Changing a minibinder against the antitoxin HicB

The target was the antitoxin HicB: MHTYQVDVTRDGKWWMITVPELNGYIGADGAINLSTVTQARRISEVPSQAKDFICTVTDMAPSEVDLHITIYVDDIDVTDRANKLAAERQTAERHAAAAAAEAKSLARELAARGVPVRDVGEVLGVSFQRAQQLISA

The starting binder was: DEQIRQRFRRLKSNIESWKSYYDKLKRLVELYPDNEEYKEMFERFKKNLKEVLEFLLEYDPDDEELRELYDYAFR

All structures and shifts in binding described here were predicted by computation; none was measured.

The first design, E51D, left predicted binding about the same. In the binder's second helix, Glu51 had formed a salt bridge with the target's Arg41. The shorter aspartate kept that bridge and also touched the target's Trp14, but the starting binder remained the working design.

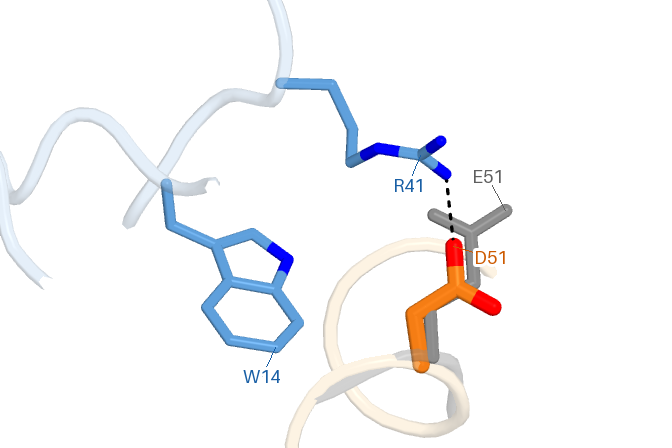
E51D beside the target's Trp14 and Arg41, with the old side chain gray, the new one orange and target residues blue. Dashes in these pictures mark polar contacts in a single prediction; the discussion ignores those that don't recur across predictions.

R44A, in the same helix, made no real difference to the modelled interaction and was set aside. Arginine's salt bridge to the target's Asp52 disappeared, and the binder adopted another pose, in which alanine only grazed the target's Asn23.

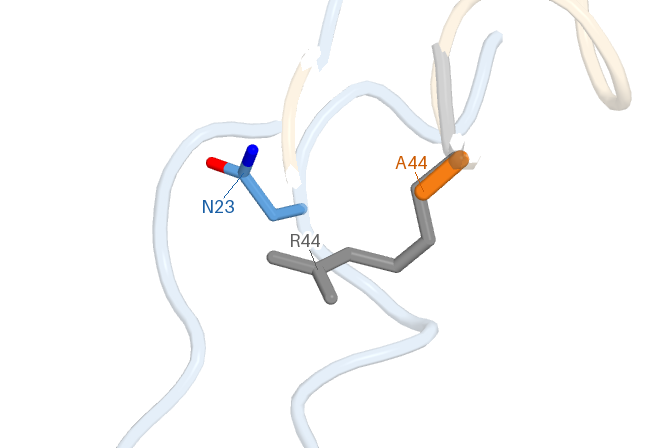
R44A near the target's Asn23, with the old binder overlaid on the new pose.

L11E, in the first helix, was predicted to diminish binding sharply and was dropped. Leucine had rested against the target's Asp11 and Met16; with glutamate, no reliable pose emerged. A carboxylate was probably ill suited to lying between another acid and a nonpolar side chain.

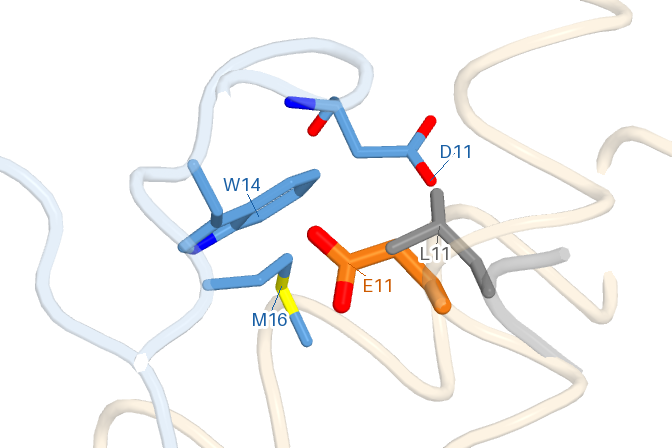
L11E overlaid on the earlier pose, with the target's Asp11, Trp14 and Met16.

With L28V, predicted binding held steady and the working design stood. Both leucine and valine merely brushed the target's Thr56, so this first-helix position seemed peripheral.

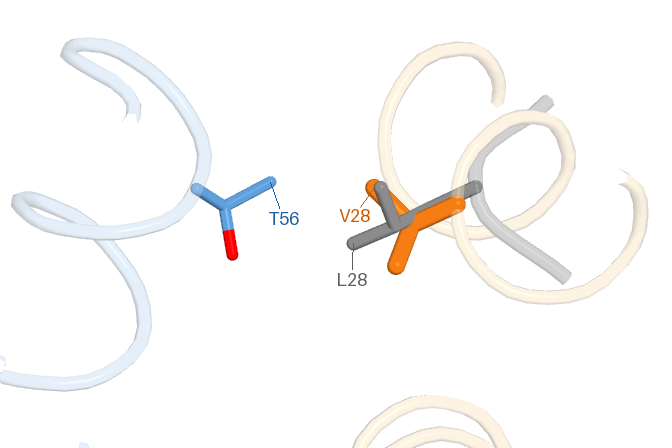
L28V beside the target's Thr56.

F55N also left the modelled interaction essentially unchanged and was not kept. Asparagine lay against the target's Trp14 as phenylalanine had, suggesting that this second-helix position did not need an aromatic ring.

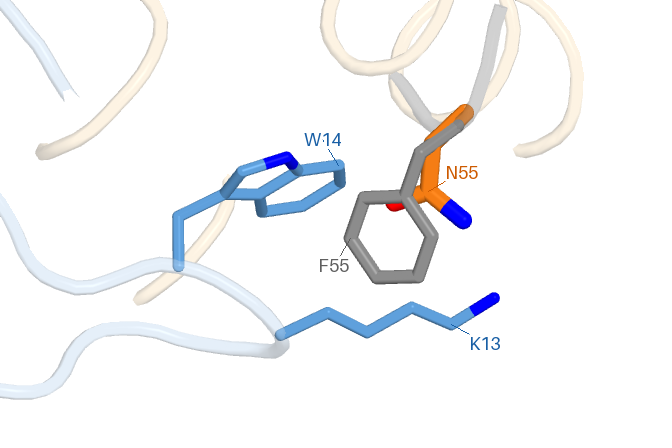
F55N with the target's Lys13 and Trp14.

The modelled interaction got much weaker with L25Y, which was discarded. Leucine, in the first helix, had made only glancing contact with the target's Thr56, and the variant had no dependable pose. Tyrosine may have been too bulky, though the contacts did not establish that.

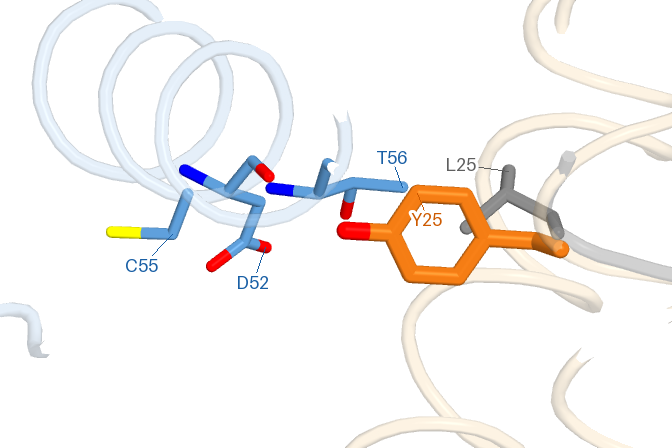
L25Y overlaid on the earlier pose, with the target's Asp52, Cys55 and Thr56.

R44S had no appreciable effect on predicted binding and was passed over. The bridge to the target's Asp52 gave way to a hydrogen bond from serine to the backbone of the target's Glu21. As with alanine, the pose changed, so arginine may have mattered more for placement than for strength.

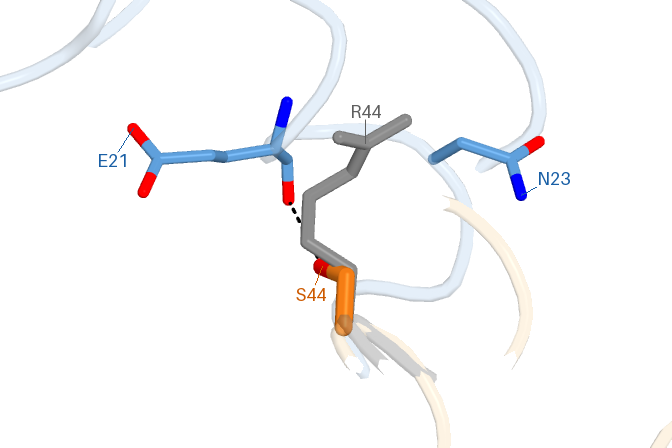
R44S near the target's Glu21 and Asn23, with the old binder overlaid on the new pose.

Together, N14F and V52L left predicted binding level, and neither was retained. Phenylalanine, in the first helix, kept asparagine's contact with the target's Val37 and added Met16. Leucine, in the second, reached beyond the target's Trp14 to Met16 and Gln39. The binder's Trp18 lost its packing against that glutamine, perhaps offsetting the extra nonpolar contact.

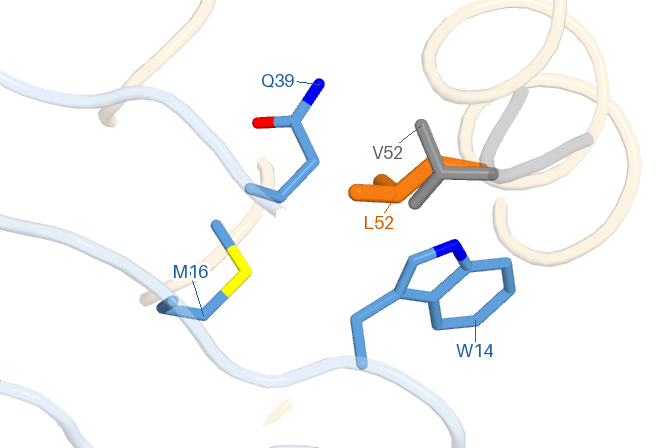
V52L with the target's Trp14, Met16 and Gln39.

N14Q with S17P was predicted to diminish binding greatly, and the pair was rejected. The binder's Asn14 had touched the target's Val37, while its Ser17 had hydrogen-bonded to the target's Ser35 and the backbone of Thr36 and Val37. No convincing pose remained. Proline lacks an amide hydrogen and could have distorted the first helix, but the two changes were not separated.

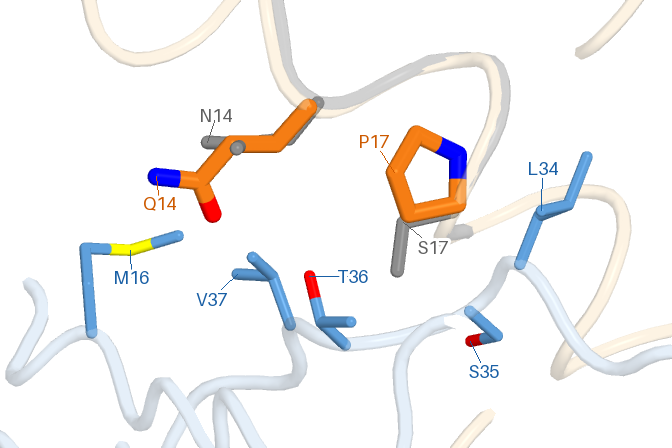
S17P and N14Q overlaid on the earlier pose, with target residues including Ser35, Thr36 and Val37.

Combining F45V and N48Y made the modelled interaction weaker, so the working design stayed. In the second helix, Phe45 had skimmed the target's Thr38 and Gln39, and Asn48 had hydrogen-bonded to the target's Gln49 and the backbone of Gln39. The variant could not be placed reliably. Tyrosine may have disrupted those bonds, or valine may have loosened the binder's own packing.

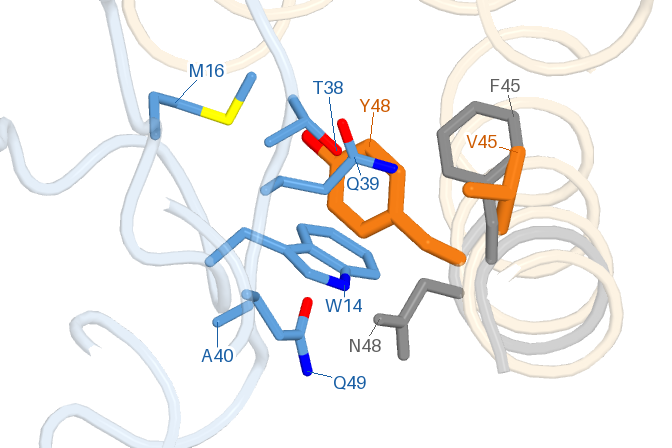
N48Y and F45V overlaid on the earlier pose, with target residues including Thr38, Gln39 and Gln49.

S17H with E51Q was predicted to boost binding substantially, and this became the working design. Histidine replaced serine's hydrogen bonds with packing against the target's Ser35, and glutamine touched the target's Arg41 without a salt bridge. The pose shifted: the binder's Leu11 left the target's Asp11 and gained Trp14 and Gln39, and its Arg7 met the target's Gly12. Its Trp18 lost a hydrogen bond to the target's Gln39, and its Tyr21 lost contact with the target's Thr38. Better seating of Leu11 might explain the gain, which could not be assigned to either change alone.

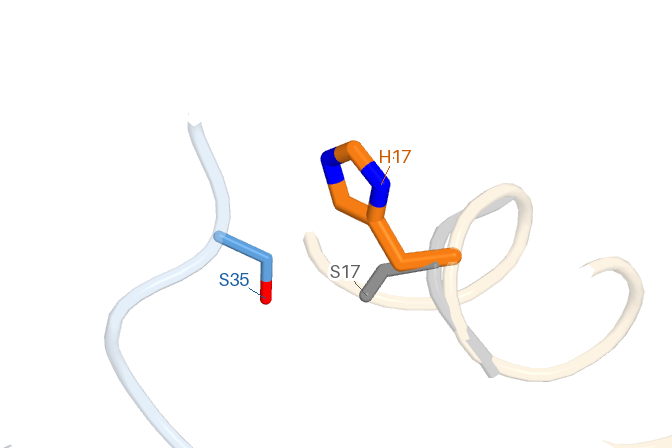
S17H beside the target's Ser35, with the old binder overlaid on the new pose.

On that background, F55D made the modelled interaction stronger and was carried forward. Where phenylalanine had simply leaned on the target's Trp14, aspartate hydrogen-bonded to it and formed a salt bridge with the target's Lys13. Since neutral asparagine had brought no gain, albeit in the starting binder, the charge was the likely advantage. The binder's Gln51 also moved from the target's Arg41 to Trp14, and its Leu25 settled against the target's Thr56.

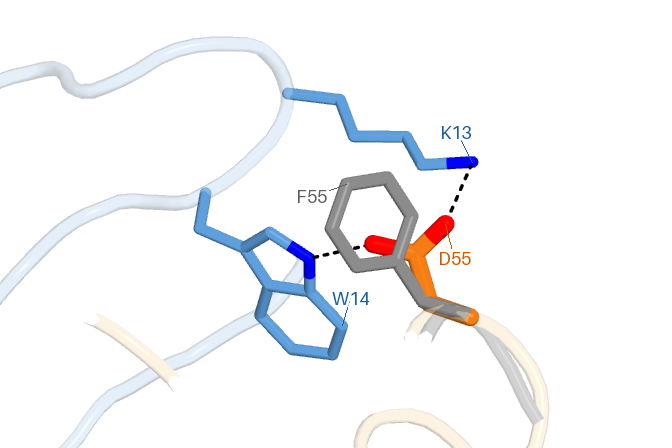
F55D with the target's Lys13 and Trp14.

K24E was predicted to diminish binding severely and was not adopted. In the working design, this first-helix lysine lay against the target's Thr56, hydrogen-bonded to its backbone and formed a salt bridge with the target's Asp59. Glutamate made no lasting contact, and the pose changed. Reversing the charge presumably turned attraction into repulsion.

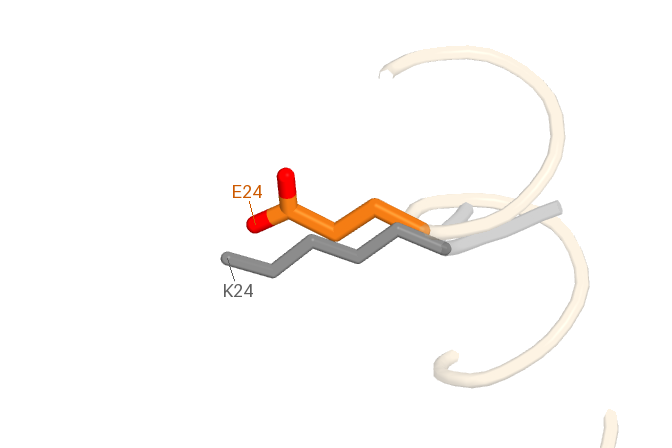
K24E, with the old binder overlaid on the new pose and no target residue close enough to draw.

L11F with N14A left the modelled interaction much as it was, and neither was kept. Phenylalanine covered the same target residues as leucine, Trp14, Met16 and Gln39, while alanine gave up asparagine's hydrogen bond to the backbone of the target's Val37. The patch apparently accepted a larger nonpolar group.

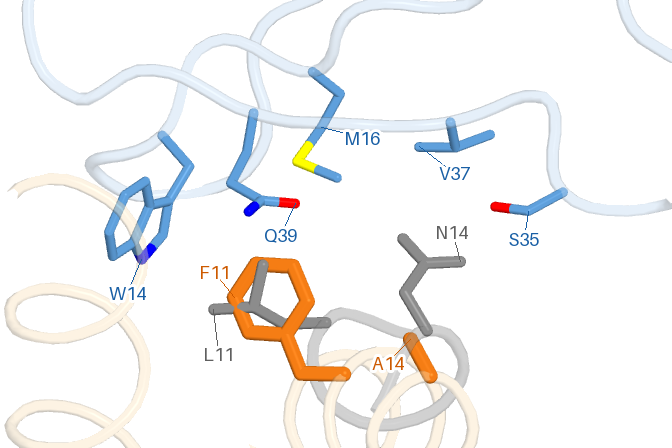
L11F and N14A with target residues including Trp14, Met16, Val37 and Gln39.

The modelled interaction got weaker with L11N and E58I, and both were dropped. Asparagine lost leucine's hold on the target's Trp14 and scarcely reached Met16 and Gln39. In the second helix, isoleucine lost glutamate's faint contact with the target's Lys13, and the binder's Asn14 no longer bonded to the target's Val37. Lost nonpolar packing at position 11 would fit the earlier variants there, although isoleucine may have contributed.

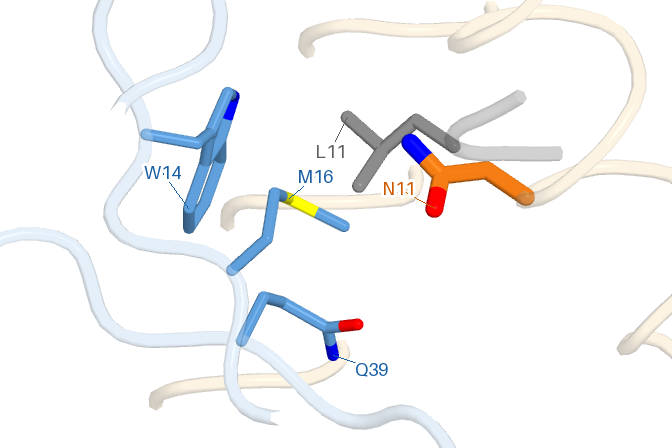
L11N with the target's Trp14, Met16 and Gln39.

E58S alone left predicted binding about level and was set aside. The marginal contact with the target's Lys13 vanished again, as did the bond from the binder's Asn14 to the target's Val37. Neither seemed essential, which pointed further toward L11N in the preceding design.

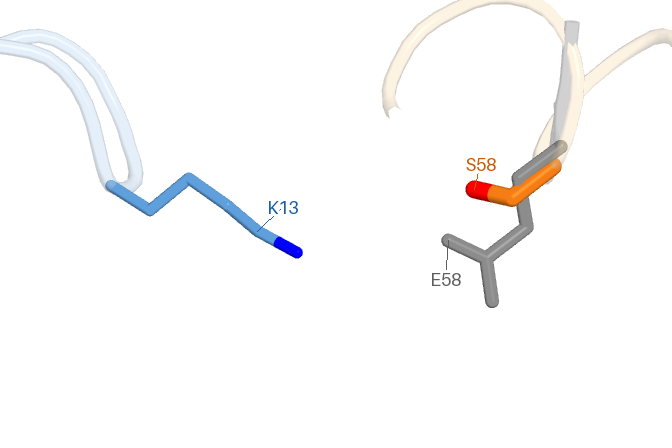
E58S near the target's Lys13.

Y21R was predicted to boost binding and joined the working design. Tyrosine, in the first helix, had hydrogen-bonded to the target's Asn33 and lain against Phe53, Thr56 and Val57. Arginine kept the Phe53 contact and hydrogen-bonded to the target's Thr38. The binder's Trp18 regained its bond to the target's Gln39, though Leu11 lost touch with that residue and the binder's Asn14 lost its Val37 bond. Arginine probably suited this spot because it could lie against an aromatic ring while reaching a polar partner.

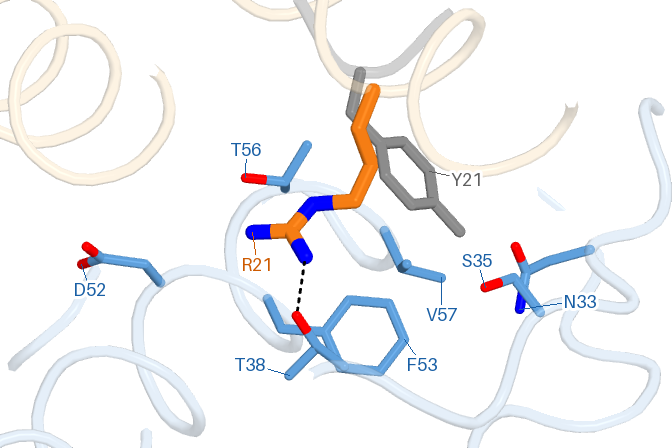
Y21R with target residues including Asn33, Thr38, Phe53, Thr56 and Val57.

Q51L brought no meaningful shift in predicted binding, so glutamine stayed. Both side chains rested on the target's Trp14, and an added hydrogen bond from the binder's Asn48 to the target's Gln49 gave no evident benefit.

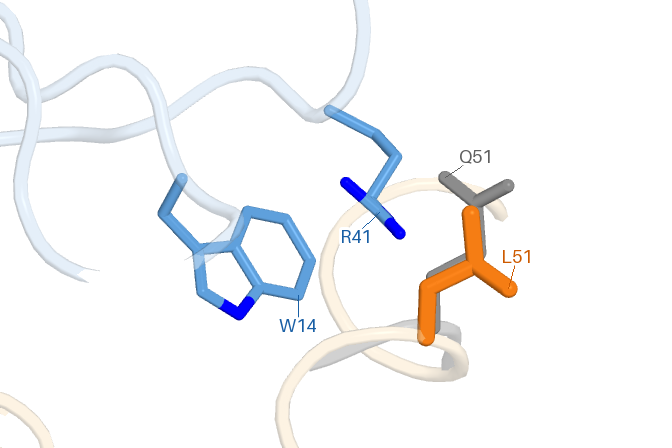
Q51L with the target's Trp14 and Arg41.

The best design carried S17H, Y21R, E51Q and F55D. It had a confidently modelled interface and was predicted to bind far more strongly than the starting binder.

Its sequence was: DEQIRQRFRRLKSNIEHWKSRYDKLKRLVELYPDNEEYKEMFERFKKNLKQVLEDLLEYDPDDEELRELYDYAFR

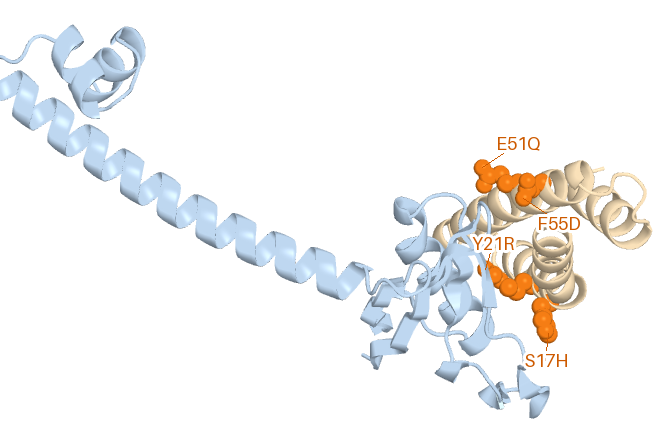
The final complex, with the target pale blue, the binder pale orange and side chains differing from the start as orange spheres.

Taken together, the predictions favored a nonpolar side chain, leucine or phenylalanine, at binder position 11, against the target's Trp14 and Met16. They favored complementary charges around it and along the interface: aspartate at 55 for the target's Lys13, and lysine at 24 for the target's Asp59. At 21 they preferred arginine, spanning the target's Thr38 and Phe53. His17 and Gln51 were favored as a pair, although 51 also accepted leucine. The binder's Trp18 and Asn48 held the target's Gln39, and its Arg44 paired with the target's Asp52, while positions 14, 28 and 58 appeared tolerant. The predictions argued against acids at 11 or 24 and tyrosine at 25. Less certainly, because each came with a second change, they also disfavored asparagine at 11, proline at 17 and tyrosine at 48.